The target was an ABM domain-containing protein from Novispirillum itersonii, possibly one domain of a longer chain. The site, approached by an antibody Fv, was a largely helical surface bordered by loops and strands.

Target: MDPVAHAVELSTFRARAGVSPAEIETAYTRIRQEYMPRQPGVIRHDWFCRADGVWVDLLVADSLAAAHQACAGWFDHPATQALMALMEPGSPQMGFWVPGPMPEFLTGG

Starting Fv: VH: QVQLVQSGAEVKKPGSSVKVSCKASGYTFTDYMIHWVRQAPGQGLEWMGWIYPGNGHTQYNEKFKGRVTITADKSTSTAYMELSSLRSEDTAVYYCARIPNLHFYWGQGTTVTVSS VL: DIQMTQSPSSLSASVGDRVTITCKASQNGSSAVAWYQQKPGKAPKSLISSPSSRASGVPSRFSGSGSGTDFTLTISSLQPEDFATYFCQQFGLLTTTFGQGTKVEIK

Predicted starting complex, target first:
Amino acid sequence: MDPVAHAVELSTFRARAGVSPAEIETAYTRIRQEYMPRQPGVIRHDWFCRADGVWVDLLVADSLAAAHQACAGWFDHPATQALMALMEPGSPQMGFWVPGPMPEFLTGG
Amino acid sequence: QVQLVQSGAEVKKPGSSVKVSCKASGYTFTDYMIHWVRQAPGQGLEWMGWIYPGNGHTQYNEKFKGRVTITADKSTSTAYMELSSLRSEDTAVYYCARIPNLHFYWGQGTTVTVSS
Amino acid sequence: DIQMTQSPSSLSASVGDRVTITCKASQNGSSAVAWYQQKPGKAPKSLISSPSSRASGVPSRFSGSGSGTDFTLTISSLQPEDFATYFCQQFGLLTTTFGQGTKVEIK
């Protein structure tokens, strides 16, 4: 698999009422320390918060299979369970992406 | 080894409530969500909701919101599902479940029969 | 909410046949898909976790594949013990949804 075949798992969510940004950061720090080092093919895992309180969770993997494998283990770990329990019901959205083909109008040359 | 052991079968009248228990063992009860799923006779599986015993947070399937309450008792490592205002359509086998390796570990099921 | 549409709802097959069952998610956002076998009066039994990983003790004739919104369970050579109902299950972050099932019957 060459570098341009990376896969991305991206999710967004809001925290439950009364959950502080610090609690979310603590949960993510625990995931980085306890979960992600054991996931083969994960290149990076980062999180971001938008000014309106939406969190973005970005996982980059060296293949779509590696991204799916990391997500398969996600539901069976104390650190990831702790984060999921802080999410506002109905808010999470999740998806998997691979590098898109070049838009046709950009390849007209 | 993870075990989820549920309370026994129940026969209930329409309009009453049922509370099913699920005793967990073999893992740290407060670390993982417990899910509840039901299956009416001859029908598919229907997710009802979860509880995270570590903080007591829940989420319910909107179909059951208002009639279902899921609770947990950390001192006994037991989760409970209570369904109120029972109707004949609530006749089903009710399961508790925990996710290992991205599939459910299922309790043995609790048959609830609602009949007049 | 992501809905899982399973097809066919039933099929008739003979021992030795190749059987293919599909599930479609209503949107691309499924974190994982699992497959279960259920026989009458019993709790579901895990077959495949994630699109392609077999559970412990599951024969190699069972395989799973798929990505995005389309997922497939294949039984390469149907055996007498494989006549059962099969369910897919989709995991979102906080919720989960089951397909309505596929009954595999003796032809």

Numbering ran sequentially along each chain; residues labelled heavy or light belong to the antibody, and all others to the target. Nothing was measured in a lab: every structure was computed, and every outcome was judged from the predicted interface.

In the first baseline, the heavy chain lay along the target from Asp76 to Ala85 and reached Arg16 and Pro89, with heavy Arg98 forming a salt bridge to Asp76. The light chain covered a mostly nonpolar patch of Phe75, Met84, Met87, Pro92 and Met94.

## Design 1

Light p.Gly29Ala and p.Ser31Gly in CDR-L1, with light p.Leu93Phe in CDR-L3, scored about level with the baseline, which was kept. The phenylalanine retained the leucine's contacts with Pro92 and Met94 and reached Ser11, Trp74 and Met84, while both CDR-L1 positions lost touch with Met94. Gains and losses may have cancelled.

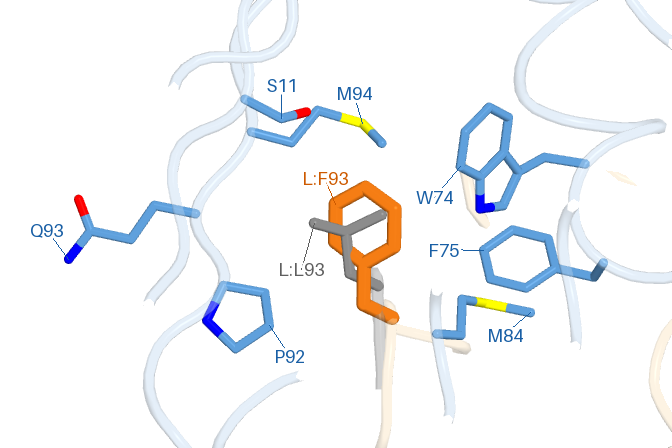
Light p.Leu93Phe near Trp74, Met84, Pro92 and Met94, with the old side chain gray, the new one orange and target residues blue. In every panel, a dashed line is a polar contact in that particular model; some don't hold up in repeat predictions, and the text doesn't count them.

## Design 2

Heavy p.Tyr52Phe (CDR-H2), heavy p.Ile99Val (CDR-H3) and light p.Ser31Asn came out ahead in the prediction, and all were carried into the new baseline. Heavy Phe52 met Gln81, Ala82 and Ala85 just as tyrosine had, suggesting that this helical face needed no hydroxyl. Heavy Val99 touched Asp76, which isoleucine had not steadily done, and light residue 31 exchanged Met94 for His68. Heavy Trp50 gained Ala85, although heavy His57 lost its hydrogen bond to Arg16. No single mutation could be credited.

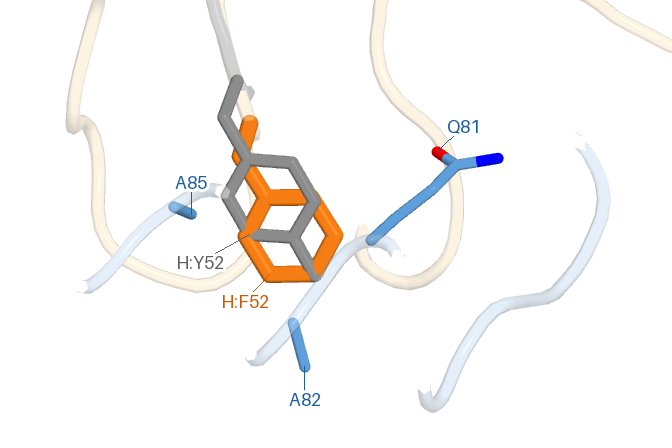
Heavy p.Tyr52Phe beside Gln81, Ala82 and Ala85.

## Design 3

The calculation disfavored light p.Gly29Ser, p.Ser50Glu (CDR-L2) and p.Leu93Asn, so the baseline stood. Light Asn93 made a backbone hydrogen bond with Gly90 but gave up the leucine's contacts with Pro92, Gln93 and Met94, plausibly a poor trade on a greasy surface. Light Glu50 settled against Ala72, light Ser29 made no lasting contact, and heavy Val99 left Asp76.

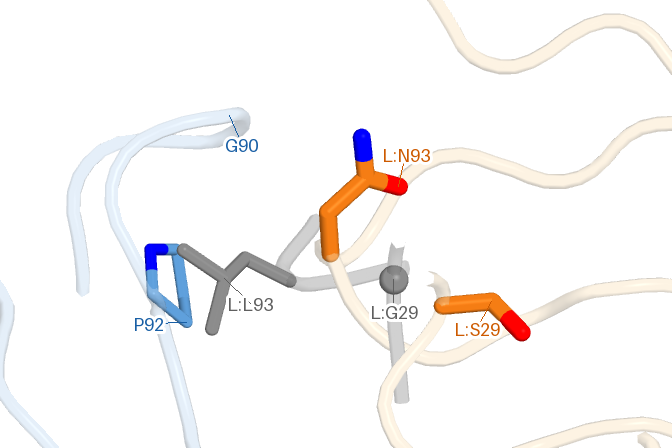
Light p.Leu93Asn and p.Gly29Ser with Gly90 and Pro92, the old binder overlaid on the new pose.

## Design 4

Heavy p.Trp50Gln (CDR-H2), light p.Gly29Met and light p.Gly92Val (CDR-L3) scored far below the baseline and were dropped. Glutamine lost the tryptophan's contact with Ala85, perhaps because a slim polar chain could not cover a methyl group as a broad ring did. Light Met29 reached Met94 without rescuing the design, and light Val92, like glycine, only grazed Phe75.

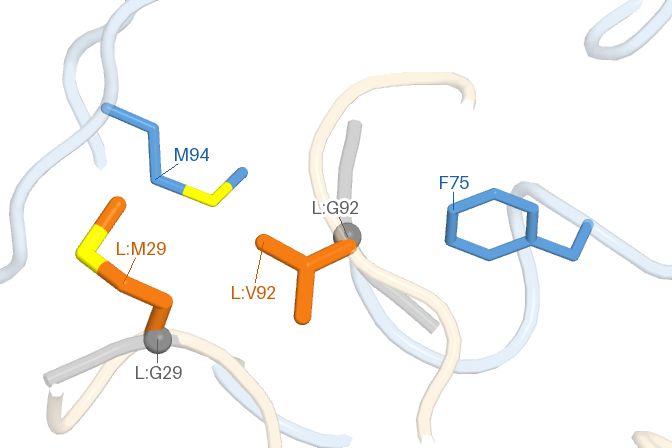
Light p.Gly29Met and p.Gly92Val near Phe75 and Met94.

## Design 5

With heavy p.Asn101Thr (CDR-H3), light p.Gly29Ser and light p.Asn31Glu, the design came out behind and was set aside. Heavy Thr101 preserved the backbone hydrogen bond to Asp76 and also leaned against that residue, while heavy Val99 lost contact with it. Light Glu31 still met His68, and light Ser29 remained peripheral. These small shifts did not clearly explain the decline.

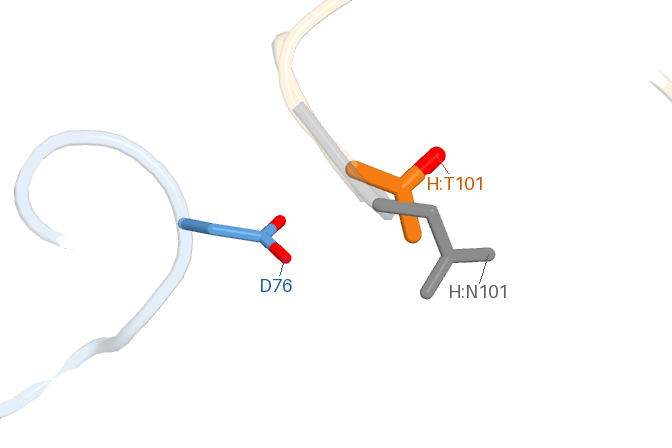
Heavy p.Asn101Thr beside Asp76.

## Design 6

Heavy p.Asp31Glu (CDR-H1), light p.Asn31Glu and light p.Phe91Tyr (CDR-L3) were disfavored, leaving the baseline unchanged. The longer heavy Glu31 kept Pro78 and formed a salt bridge with Arg30, light Glu31 added Phe96 to His68, and light Tyr91 stayed against Phe75. Heavy His57 also regained hydrogen bonds. The contacts gave no reason for the loss, though bringing polar groups out of water can cost more than pairing them returns.

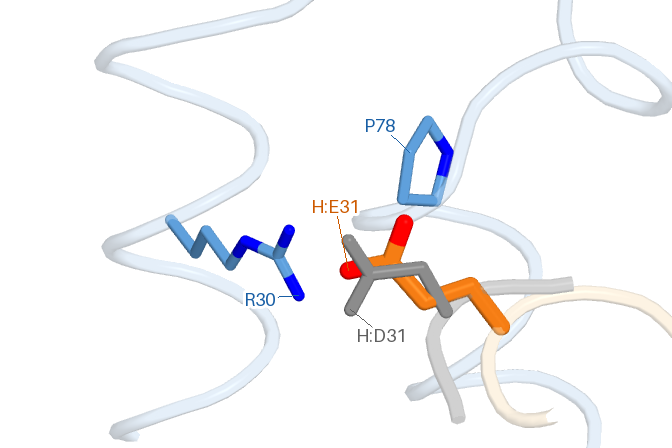
Heavy p.Asp31Glu with Arg30 and Pro78.

## Design 7

On its own, light p.Leu94Ile in CDR-L3 scored below the baseline and was not kept. Both isomers touched Met84, Met87 and Pro92. Since isoleucine branches closer to the backbone, the result suggested that shape mattered here as well as hydrophobicity.

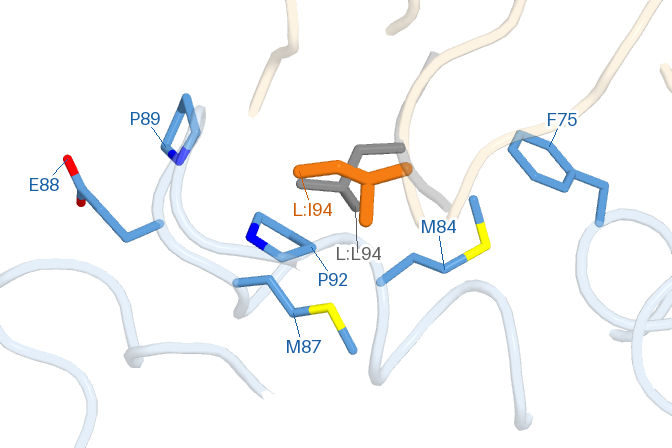
Light p.Leu94Ile among Met84, Met87 and Pro92.

## Design 8

Light p.Leu93Gln alone came out behind in the prediction, and leucine was retained. Where leucine had rested on Pro92, Gln93 and Met94, the glutamine merely brushed Pro92; heavy Val99 also slipped off Asp76. With the earlier asparagine, this pointed to a position poorly suited to polar amides.

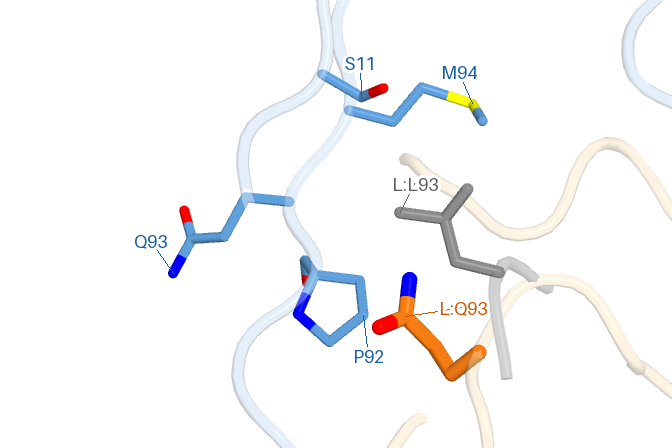
Light p.Leu93Gln near Pro92, Gln93 and Met94.

## Design 9

The single mutation heavy p.Met33Tyr in CDR-H1 was strongly disfavored and discarded. Methionine had lain against Gln81 and Met84, with a backbone hydrogen bond to Gln81. The variant could not be placed reliably on the target, so its contacts were unknown. A rigid ring may have fitted this helix less readily than a flexible chain.

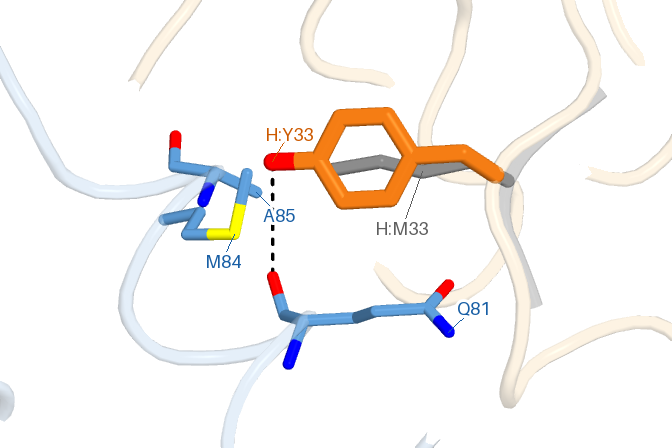
Heavy p.Met33Tyr with Gln81, Met84 and Ala85.

## Design 10

Light p.Ser50Gly made no appreciable difference to the prediction, and the baseline kept its serine. That side chain had only skimmed Gln69 and Ala72, and glycine made no persistent contact, consistent with a rim position contributing little.

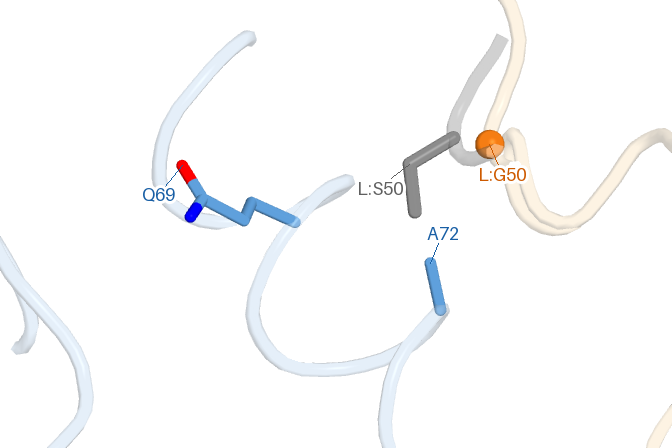
Light p.Ser50Gly near Gln69 and Ala72.

## Design 11

Light p.Gly92Glu scored above the baseline and replaced it. The glutamate itself only grazed Phe75 and Met94, where glycine had grazed Phe75. Nearby, however, light Ser30 gained contact with both, and light Asn31 formed a hydrogen bond to His68; heavy Met33 and light Leu93 loosened against Gln81 and Gln93, respectively. The benefit belonged to this mutation but was probably indirect, perhaps through better seating of CDR-L1. Filling the position was evidently no guarantee, given the earlier design containing valine.

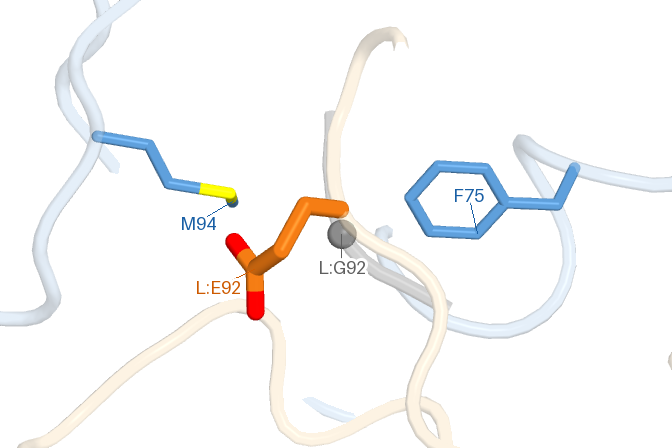
Light p.Gly92Glu beside Phe75 and Met94.

## Design 12

Heavy p.Met33Tyr, heavy p.Leu102Gln (CDR-H3) and light p.Phe91Leu fell far behind the new baseline and were rejected. This time heavy Tyr33 was placed, adding hydrogen bonds to the backbone of Met84 and Ala85. Heavy Gln102 kept Ala72 and Gly73 but lost the leucine's backbone hydrogen bond to Asp76, and heavy Val99 left Asp76 too. Light Leu91 still touched Phe75. The tyrosine's earlier result made it a likely contributor despite its new bonds.

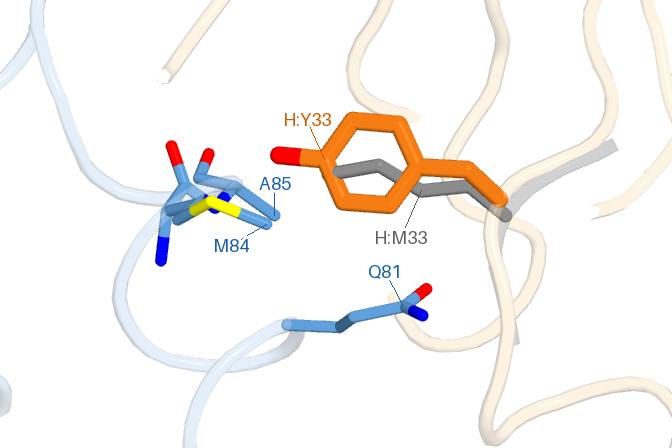
Heavy p.Met33Tyr against Gln81, Met84 and Ala85.

## Design 13

The combination of heavy p.Asp31Asn, heavy p.Thr58Glu (CDR-H2) and light p.Gly29Phe scored far below the baseline, which remained. Heavy Asn31 kept Pro78, heavy Glu58 kept the backbone hydrogen bond to Arg16, and light residue 29 moved from skimming Phe96 to skimming His68. The clearer losses were in CDR-H3, where heavy Val99 left Asp76 and heavy Leu102 left Ala72 and Gly73. Which mutation caused this was unresolved.

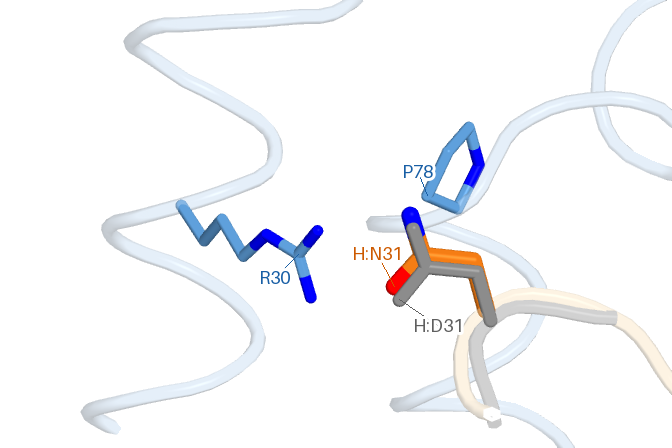
Heavy p.Asp31Asn with Arg30 and Pro78.

## Design 14

Heavy p.Tyr32Lys (CDR-H1), heavy p.Asn101Arg and light p.Leu94Phe were heavily disfavored and not carried forward. The original residues had respectively touched Pro78, hydrogen-bonded to Asp76 through the backbone, and nestled among Met84, Met87 and Pro92. No trustworthy arrangement emerged for the variant, so neither the new charges nor the larger ring could be singled out.

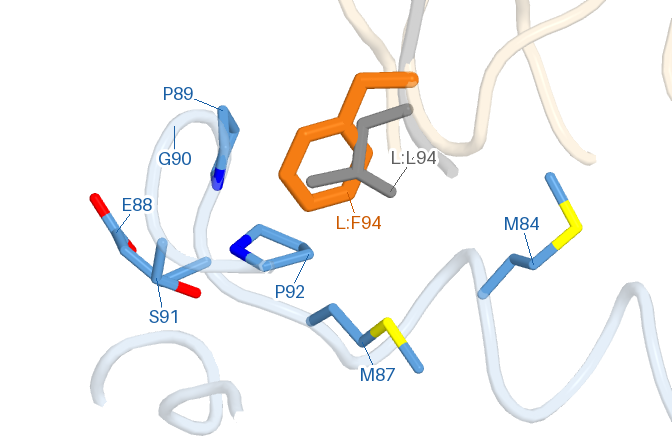
Light p.Leu94Phe near Met84, Met87 and Pro92.

## Design 15

For heavy p.Asn55Arg (CDR-H2) with light p.Leu93Val and p.Leu94Val, the prediction was far below the baseline, and none was kept. Heavy residue 55, previously at the fringe of Ala85 and Leu86, now rested on Leu86 and formed a salt bridge with Glu23. Light Val93 exchanged Phe75 for Met87, light Val94 lost Met84, and CDR-H3 again shed contacts with Ala72, Gly73 and Asp76. The shorter valines may have underfilled the nonpolar patch.

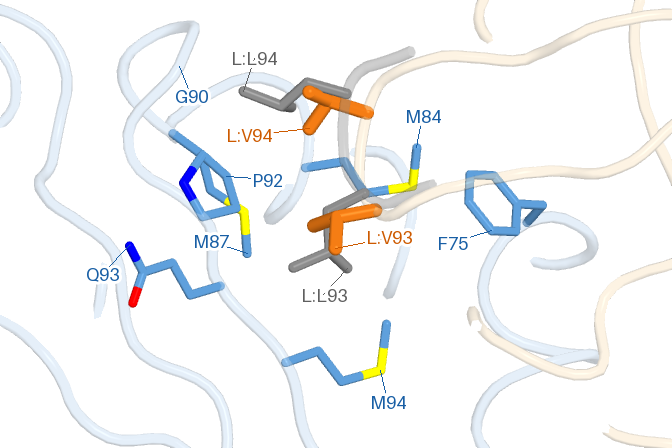
Light p.Leu93Val and p.Leu94Val with Phe75, Met84, Met87, Pro92 and Met94.

## Design 16

Heavy p.Met33Asp, heavy p.Gln59Phe (CDR-H2) and light p.Ser30Ile (CDR-L1) came out far behind, so the baseline held. Previously, heavy Met33 had covered Met84 and Ala85, heavy Gln59 had met Pro89, and light Ser30 had touched Phe75 and Met94. The variant's placement was too uncertain to interpret. A carboxylate facing nonpolar residues was one plausible liability, but it was not tested alone.

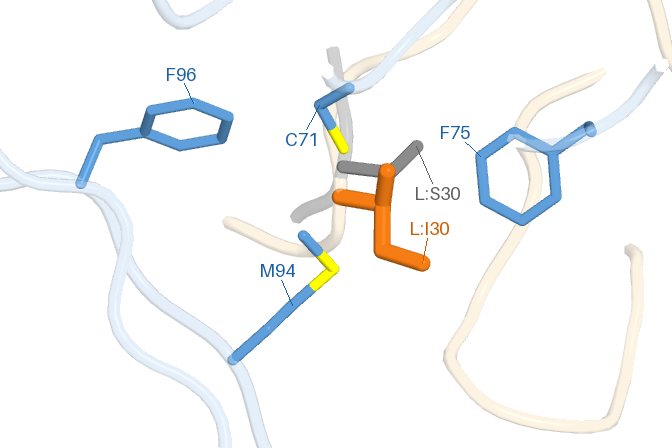
Light p.Ser30Ile near Phe75, Met94 and Phe96, the variant overlaid on the earlier design's pose.

## Design 17

The calculation favored heavy p.Pro100Leu and p.His103Ser, both in CDR-H3, with light p.Pro51Val in CDR-L2, and this became the baseline. Heavy residue 100 only brushed Asp76 before and after, and the other positions had no stable target contact. Light Leu93 gained Met84, while heavy Leu102 lost Ala72, light Ser30 lost Met94, and light Asn31 lost its hydrogen bond to His68. The contacts did not explain the gain; replacing prolines may have relaxed the loops.

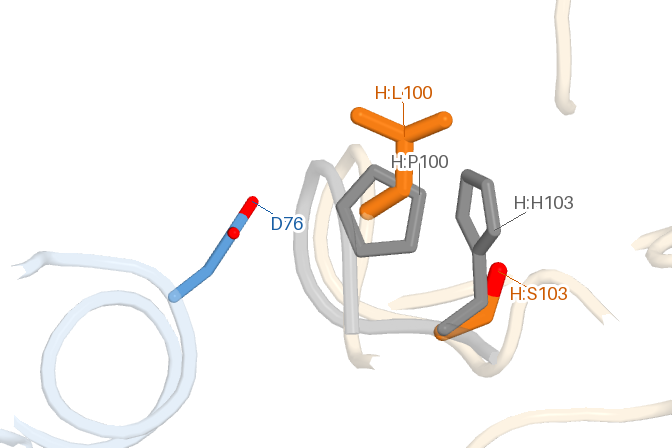
Heavy p.Pro100Leu and p.His103Ser with Asp76.

## Design 18

Heavy p.Asp31Phe, p.Trp50Val and p.Thr58Tyr scored below the baseline and were dropped. Heavy Phe31 still met Pro78, heavy Tyr58 kept the backbone hydrogen bond to Arg16, and light Asn31 recovered its bond to His68. Heavy Val50 lost Ala85, as glutamine had, again suggesting a need for tryptophan's reach, although neither replacement was tested alone.

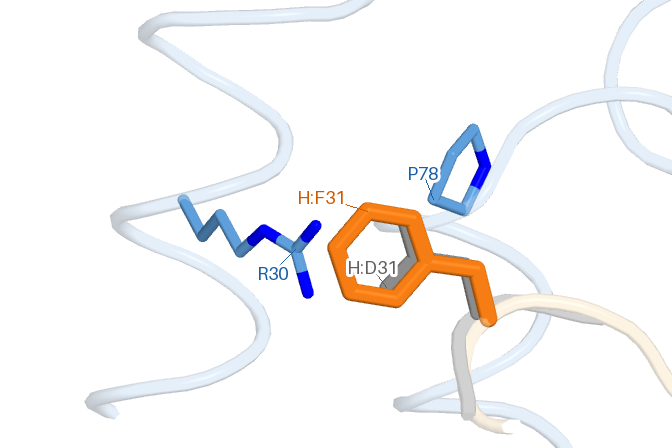
Heavy p.Asp31Phe with Arg30 and Pro78.

## The final design

Design 17 was the best overall, scoring far above the start with a confidently predicted interface. It carried heavy p.Tyr52Phe, p.Ile99Val, p.Pro100Leu and p.His103Ser, and light p.Ser31Asn, p.Pro51Val and p.Gly92Glu.

Final Fv: VH: QVQLVQSGAEVKKPGSSVKVSCKASGYTFTDYMIHWVRQAPGQGLEWMGWIFPGNGHTQYNEKFKGRVTITADKSTSTAYMELSSLRSEDTAVYYCARVLNLSFYWGQGTTVTVSS VL: DIQMTQSPSSLSASVGDRVTITCKASQNGSNAVAWYQQKPGKAPKSLISSVSSRASGVPSRFSGSGSGTDFTLTISSLQPEDFATYFCQQFELLTTTFGQGTKVEIK

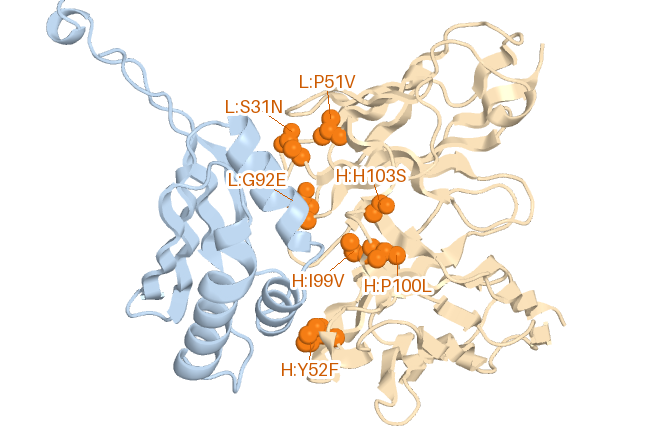
The final complex, with the target pale blue, the binder pale orange and side chains differing from the start as orange spheres.

## What the predictions favored

The predictions favored nonpolar cover for the helix from Gln81 to Ala85: flexible methionine at heavy 33, with aromatic rings at heavy 50 and 52. On the patch around Met84, Met87, Pro92 and Met94, they preferred leucine at light 94 and leucine, or possibly phenylalanine, at light 93, with light Phe91 against Phe75.

Asp76 was the main polar anchor, held by a salt bridge from heavy Arg98 and backbone hydrogen bonds from heavy Asn101 and Leu102, with heavy Val99 alongside. Heavy Asp31 and Tyr32 at Pro78, heavy Thr58 at Arg16 and light Asn31 at His68 lined the edges. Glutamate at light 92 was the only mutation favored in isolation, and light 50 tolerated losing its side chain.

The calculations argued against tyrosine at heavy 33, polar amides at light 93 and even isoleucine at light 94. Less directly, they discouraged shrinking heavy Trp50 or loosening the hold of CDR-H3 on Asp76. New salt bridges to Arg30 or Glu23 appeared only in disfavored designs, so added contacts alone were a poor guide to predicted binding.